A methionine, lying between a small glycine-rich loop and an acidic helix, marks this site on the nucleoid-associated protein KJN90_12745 from Gammaproteobacteria.

The target sequence is: MKQARDMQEQMKKAQEEALSNVVEGESGAGMVKITMNGRHDVKQVELAAGLLQEDKEVVEDLIAAAVNDAVRKIEDSNKEALSGMASGFKLPEGFKFPF

The starting design, a 94-residue minibinder, is: PSTAARIVSFILRFMKREVGQVAEESDDPELVRRVGRELAAALVEGAAGDEAAERRYLAIVRELRRARPGDVDVDLLERLGRRAIRKAKEERAQ

In silico complex, binder last:
Amino acid sequence: MKQARDMQEQMKKAQEEALSNVVEGESGAGMVKITMNGRHDVKQVELAAGLLQEDKEVVEDLIAAAVNDAVRKIEDSNKEALSGMASGFKLPEGFKFPF
Amino acid sequence: PSTAARIVSFILRFMKREVGQVAEESDDPELVRRVGRELAAALVEGAAGDEAAERRYLAIVRELRRARPGDVDVDLLERLGRRAIRKAKEERAQ
């Protein structure tokens, strides 16, 4: 009972930490930078000086790429966090990650 | 300048910045710079209507994607390059 409860609490904390983790996605060699957390909340968008003077289609392509980059970094971070949990303690037989 | 010319100009500036960053991290900076020059030349020639150059541009991008899987800036080189070349073709047809 106590061991199962402690493990459940530890998994909840790890999940909450993953959701609050912040990454910076970027594109165009840094011309667009997007700050995103594990909930996929975009916290900030930064555009390089002069970027809004480029053609609309160029700006649109860069923003999409920066969002995709941020999402990939979140996914990579989640995969590392999950791997660390598996190696850091013994999981009960039959346990399934909720994500 | 035309839309195609503006997009080509942007891609060339983007390439120069990217090549500089990648070359600094590379064991072979001269190779990185040579690939950048070949890609830039292929883009300019392809946008001018040289179909072999267009194919060469896309072939180089394909090799970059293999070398740098998941690099969104390689994906951008393909998307923006195709856009510039398509716009240039449209402009010549008018």
């Amino acid at each position: 009972m106590k061991q199962a409860r402690d493990m459940q609490e530890q998994m909840k904390k790890a999940q909450e930490e993953a959701l609050s983790n912040v990454v910076e996605g970027e594109s165009g060699a840094g011309m667009v930078k997007i700050t995103m957390n594990g909930r996929h909340d975009v916290k900030q968008v930064e555009l390089a000086a002069g970027l809004l003077q480029e053609d609309k289609e160029v700006v649109e392509d860069l923003i999409a790429a920066a969002v995709n980059d941020a999402v990939r970094k979140i996914e990579d971070s989640n995969k590392e966090a999950l791997s660390g949990m598996a190696s850091g303690f013994k999981l009960p037989e039959g346990f399934k990650f909720p994500f | 300048p035309s839309t195609a010319a503006r997009i080509v100009s942007f891609i060339l500036r983007f390439m120069k910045r990217e090549v500089g960053q990648v070359a600094e991290e590379s064991d072979d900076p001269e190779l990185v710079r040579r690939v950048g020059r070949e890609l830039a030349a292929a883009l300019v020639e392809g946008a001018a209507g040289d179909e072999a150059a267009e194919r060469r541009y896309l072939a180089i991008v394909r090799e970059l994607r293999r070398a740098r899987p998941g690099d969104v800036d390689v994906d951008l080189l393909e998307r923006l390059g195709r856009r510039a070349i398509r716009k240039a073709k449209e402009e010549r047809a008018q």

Every structure and every verdict on binding here comes from computation, not from experiment.

The binder starts with helices 1 and 4 facing the target. They meet the target's loop around Gly28 and Ala29, its nonpolar Met31, Val58, Leu62 and Ala65, and its acidic Glu54, Asp55, Glu57 and Asp61. Each mutant is made from the best design so far.

Problem: Binder Leu80, on helix 4, rests against the target's Val58 and Asp61. What does L80A do?

Solution: It is predicted to diminish binding greatly and is dropped. No reliable pose emerges. Alanine is probably too short to cover the surface that leucine buries.

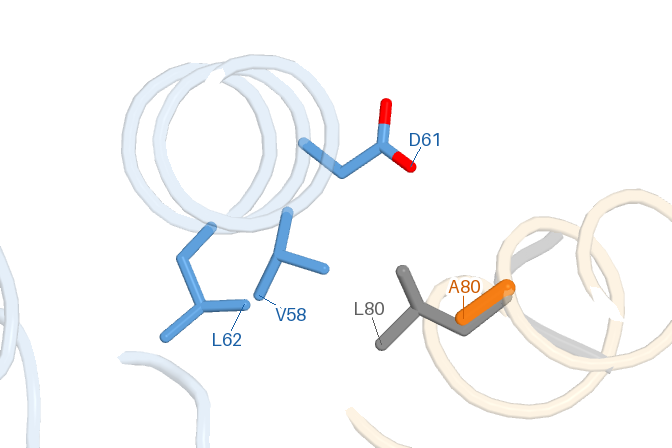
L80A beside target Val58, Asp61 and Leu62, with the old side chain gray, the new one orange and the target's residues blue. Throughout, dashed lines are the polar contacts of just the one model drawn; some don't hold up in repeat predictions, and the text doesn't count them.

Problem: On binder helix 1, Thr3 grazes target Asp55, Ile7 meets Val58, Phe10 lies against Met31, Glu54, Val58 and Leu62, and Arg17 hydrogen-bonds to the Ala29 backbone. How does T3R+I7V+F10S+R17N fare?

Solution: This mutant is predicted to bind far worse and is set aside. It cannot be placed on the target with confidence. Losing the phenyl ring is a plausible cause, but the mutations cannot be judged separately.

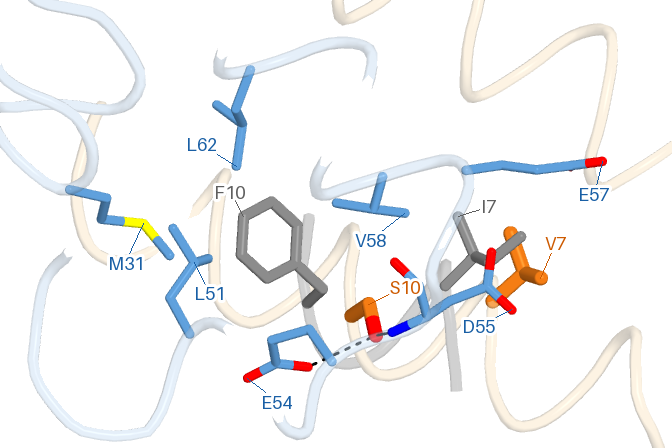
F10S and I7V with target Met31, Glu54, Val58 and Leu62.

Problem: Binder Phe14, on helix 1, leans on the target loop at Gly28 and Ala29. What follows from F14L?

Solution: It is predicted to boost binding and is carried forward. Leu14 keeps only the Gly28 contact. Elsewhere, binder Val72 gains target Ser27, while binder Lys87 loses its salt bridge to Glu57. A smaller side chain may let the binder settle more comfortably against the loop.

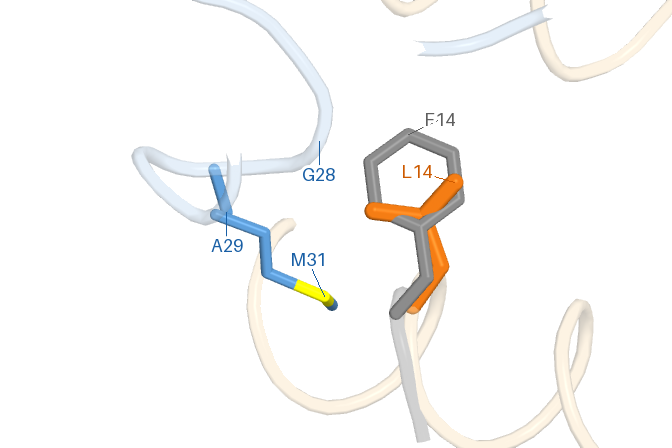
F14L with target Gly28, Ala29 and Met31.

Problem: Binder Leu80 touches both nonpolar Val58 and acidic Asp61 on the target. What happens with L80R?

Solution: The mutation is predicted to destabilize the complex severely, so leucine stays. The mutant has no dependable pose. Arginine could in principle pair with Asp61, but burying its charge beside Val58 probably costs too much.

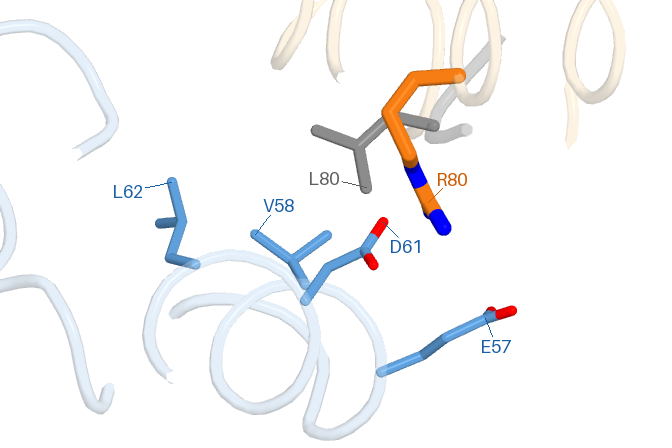
L80R with target Glu57, Val58, Asp61 and Leu62.

Problem: In the best design so far, Arg17 on helix 1 lies against target Ala29 and Met31. Does R17K matter?

Solution: Predicted binding is about the same, and arginine remains. Lys17 touches Ala29 but not Met31, suggesting that another long, positive side chain can serve here.

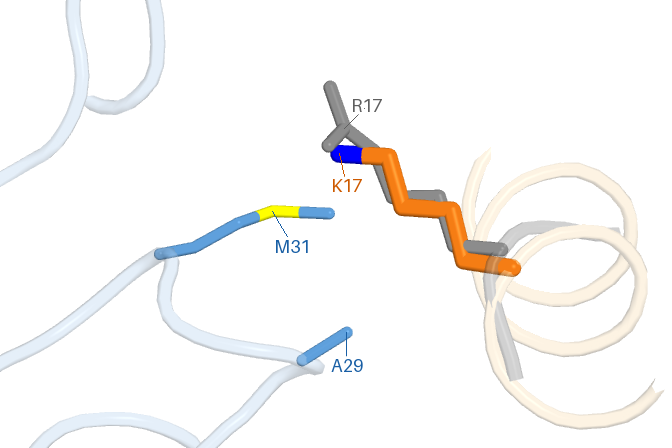
R17K with target Ala29 and Met31.

Problem: Binder Arg83, on helix 4, contacts target Glu57 and forms a salt bridge with Asp61. What comes of R83E?

Solution: It is predicted to diminish binding sharply and is discarded. Glu83 sits near the like charge of Glu57, the pose shifts, and binder Ile7 leaves target Val58. Trading attraction for repulsion is the likely cause.

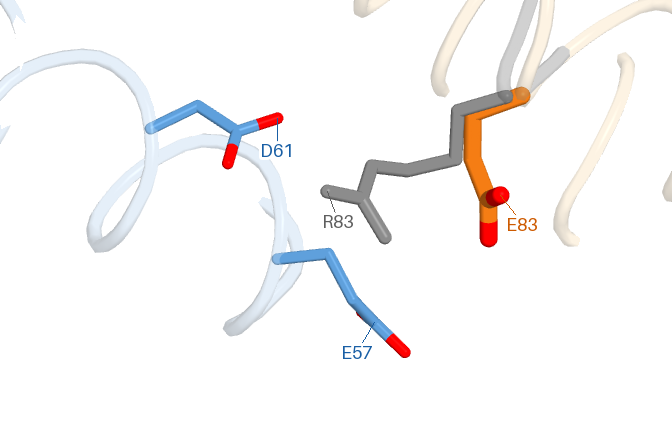
R83E with target Glu57 and Asp61.

Problem: Binder Phe10 spans the target's Met31, Glu54, Val58 and Leu62. How does F10N compare?

Solution: The mutant is predicted to bind much worse, so Phe10 stays. No trustworthy pose is found. This lone change suggests that the ring matters in itself, since small, polar asparagine is poorly suited to covering a mostly nonpolar patch.

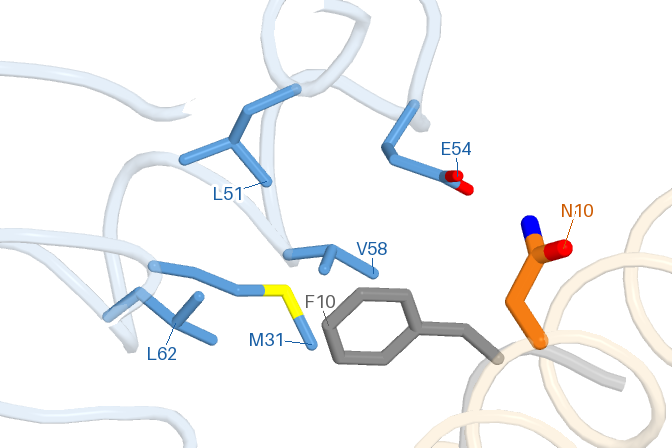
F10N with target Met31, Leu51, Glu54, Val58 and Leu62.

Problem: Suppose binder Leu80, against target Val58 and Asp61, becomes aromatic. What is the effect of L80Y?

Solution: It is predicted to diminish binding and is not kept. Tyr80 retains both neighbors and hydrogen-bonds to Asp61, but the pose shifts. Binder Arg17 and Gln21 gain hydrogen bonds to the target loop's backbone, while binder Ile7, Phe10 and Arg17 lose their packing against Val58, Glu54 and Ala29, respectively. The bulky ring seems to disturb more than the new bonds repay.

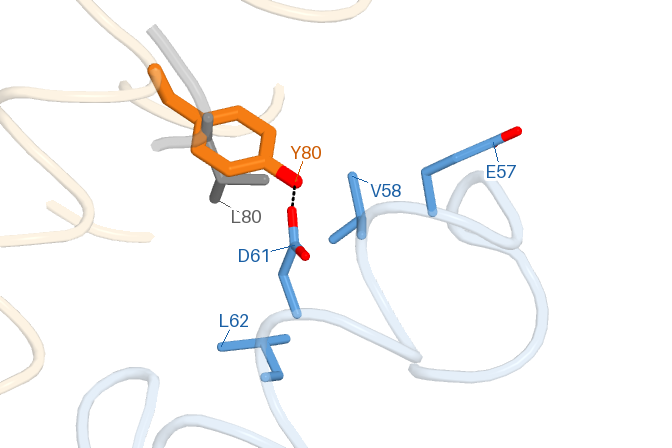
L80Y with target Glu57, Val58, Asp61 and Leu62.

Problem: Binder Ile7, on helix 1, sits against target Val58. What does its isomer do in I7L?

Solution: The mutation is predicted to stabilize the complex and joins F14L. Leu7 only brushes Val58, while binder Gln21 now meets target Ala29 and hydrogen-bonds to its backbone. Binder Arg17, Leu80 and Arg83 lose packing against Ala29, Val58 and Glu57, respectively. These mixed changes do not clearly explain the gain.

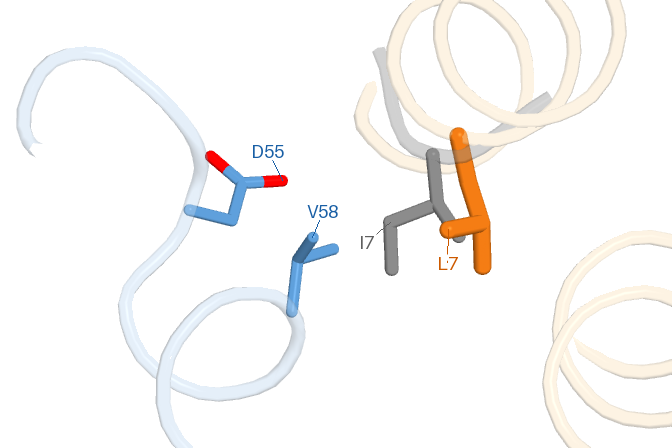
I7L with target Asp55 and Val58.

Problem: Binder Phe10 still covers target Met31, Glu54, Val58 and Leu62. Where does F10E lead?

Solution: It is predicted to destabilize the complex greatly and is dropped. The binder adopts another pose, with Glu10 touching Ser27, Gly28 and Leu62 and hydrogen-bonding to the Gly28 backbone. A carboxylate probably suits neither the original nonpolar patch nor neighboring Glu54.

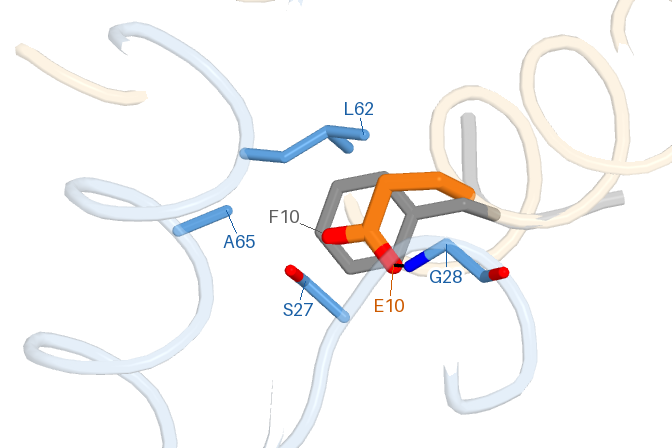
F10E with target Ser27, Gly28, Leu62 and Ala65.

Problem: F10Y adds a hydroxyl to that same binder ring, amid target Met31, Glu54, Val58 and Leu62. What should we expect?

Solution: This mutant is predicted to bind far worse, and phenylalanine is retained. No convincing pose results. The site may lack either room or a hydrogen-bond partner for the hydroxyl, so aromaticity alone appears insufficient.

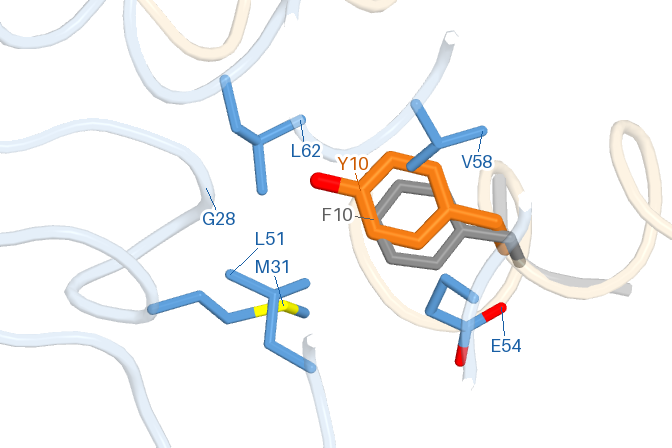
F10Y with target Met31, Glu54, Val58 and Leu62.

Problem: Binder Arg13, on helix 1, forms a salt bridge with target Glu54. How does R13Y turn out?

Solution: It is predicted to diminish binding steeply, so arginine stays. The binder lies in a different pose, where Tyr13 just grazes target Asp69. The lost charge pair probably helps to position helix 1.

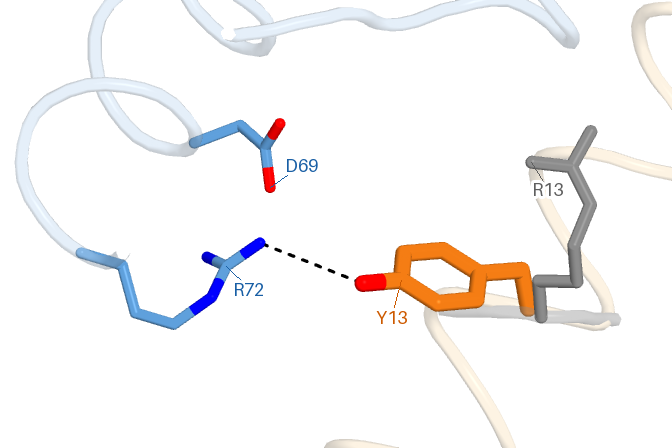
R13Y with target Asp69 and Arg72.

Problem: On binder helix 1, Leu14 touches target Gly28 and Glu18 skims Ala29. On helix 4, Val72 meets target Ser27, Ala65, Asn68 and Asp69, and Leu76 meets Asp61, Leu62 and Ala65. What does L14M+E18F+V72G+L76I do?

Solution: The mutant is predicted to bind worse and is set aside. Met14 and Phe18 match the old contacts, but Gly72 makes no lasting contact and Ile76 loses Asp61, as do binder Arg79 and Leu80. Thinner packing along helix 4, perhaps with glycine loosening the helix, could explain this, though no mutation is isolated.

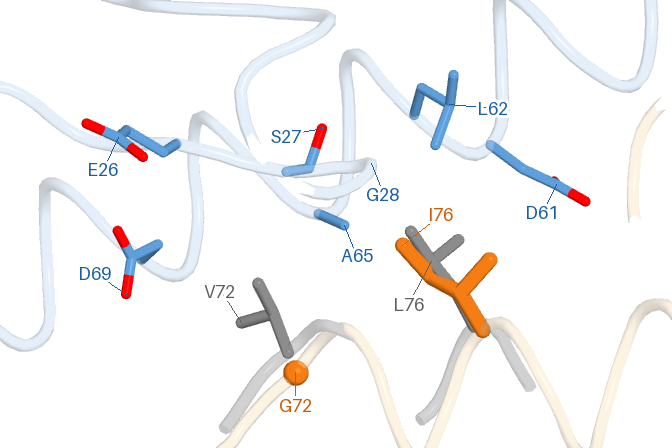
L76I and V72G with target Ser27, Asp61, Leu62, Ala65 and Asp69.

Problem: On binder helix 1, Met15 has no regular target partner and Glu18 skims Ala29. On helix 4, Arg79 and Leu80 both touch target Asp61. What does M15I+E18F+R79K+L80M do?

Solution: It is predicted to boost binding, and all four mutations are carried forward. Lys79 adds a salt bridge to Asp61, and Met80 reaches Val58 as well as Asp61. Ile15 and Phe18 engage the target no more than their predecessors. Binder Arg17 gains a hydrogen bond to the Gly28 backbone, while Gln21 loses its bond to Ala29. Charge pairing and flexible nonpolar packing on helix 4 are plausible reasons, but the credit belongs to the set.

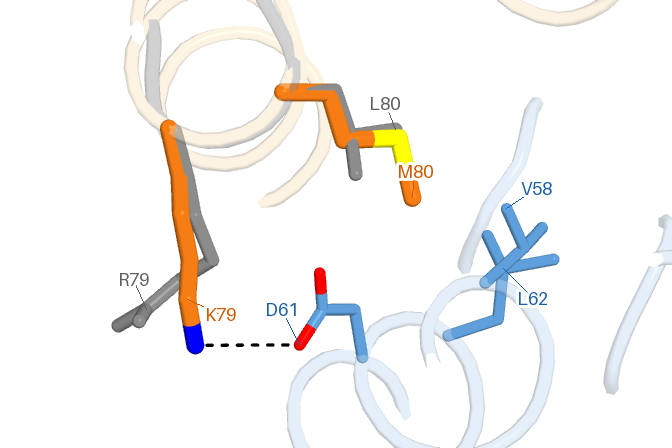
L80M and R79K with target Val58, Asp61 and Leu62.

Problem: Binder Lys16, on helix 1, makes no consistent contact with the target. What follows from K16P?

Solution: Predicted binding is essentially unchanged, and lysine is kept. Pro16 also lacks a target partner, which may explain the result. Proline usually strains a helix, however, so this is no assurance about folding.

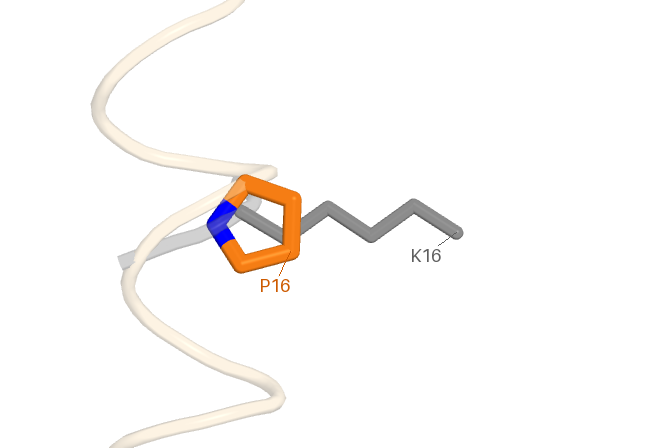
K16P, with no target residue near enough to be drawn.

Problem: Binder Lys89, on helix 4, has no lasting target contact either. Does K89R change anything?

Solution: The mutant is predicted to bind about as well and is not adopted. Arg89 likewise stays out of the interface, where preserving the charge presumably changes little.

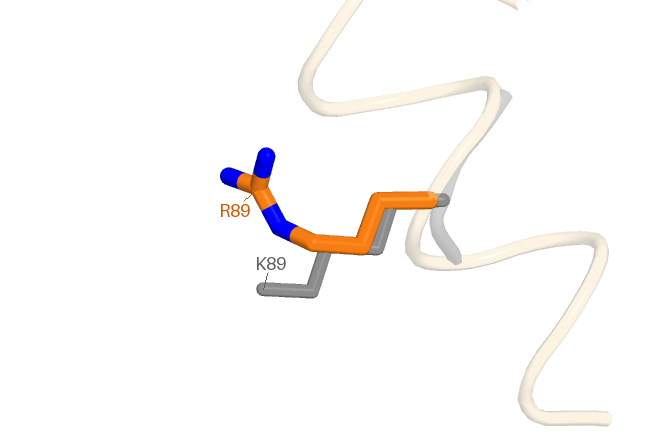
K89R, with no target residue within drawing range.

Problem: In the best design so far, Lys87 on helix 4 again forms a salt bridge with target Glu57. What about K87R?

Solution: The predicted stability of the complex stays about level, so lysine remains. Arg87 keeps the bridge, and binder Arg83 gains packing against Glu57. Either positive side chain seems adequate.

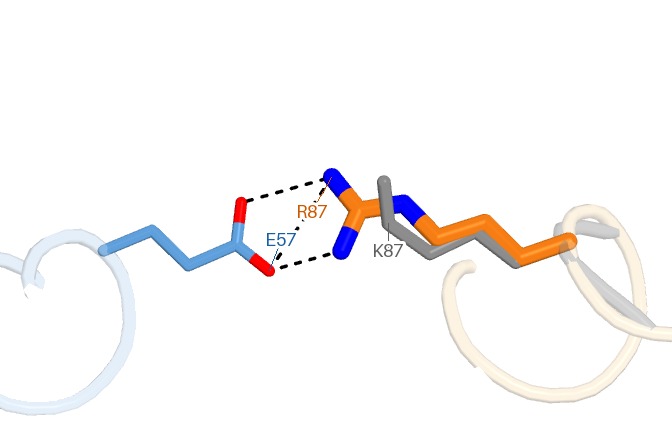
K87R with target Glu57.

The best design overall carries I7L+F14L+M15I+E18F+R79K+L80M. It is predicted to bind far better than the start, and its interface is modelled with confidence.

Its sequence is: PSTAARLVSFILRLIKRFVGQVAEESDDPELVRRVGRELAAALVEGAAGDEAAERRYLAIVRELRRARPGDVDVDLLEKMGRRAIRKAKEERAQ

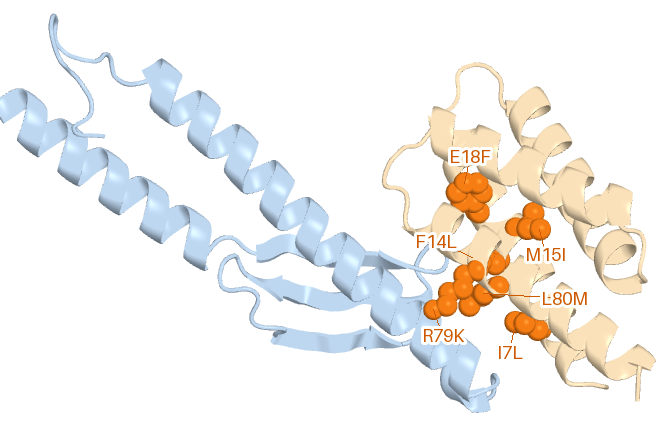
The whole final complex, with the target pale blue, the binder pale orange and the side chains that differ from the start as orange spheres.

What, then, does this target want? The predictions favor a closely fitted nonpolar center. Binder position 10 calls for phenylalanine against target Met31, Val58 and Leu62. Position 80 favors leucine or methionine beside Val58 and Asp61, and leucine is preferred to the starting residues at 7 and 14. Binder Val72 and Leu76 extend the packing to target Ala65, although the case for keeping them rests on a combined mutant.

Around that center, the predictions favor positive charges facing the target's acids: binder Arg6 with Asp55, Arg13 with Glu54, and Lys79, Arg83 and Lys87 along Glu57 and Asp61. Binder Arg17 and Asp73 hydrogen-bond to the target's backbone at Gly28 and Ala29. Lysine and arginine appear interchangeable at 17 and 87, while positions 6 and 73 are untested.

For predicted binding, the changes to avoid are a polar group at 10, even tyrosine's hydroxyl; a tiny, charged or bulky aromatic side chain at 80; tyrosine in place of the salt-bridging arginine at 13; and a negative charge at 83, facing the acidic helix.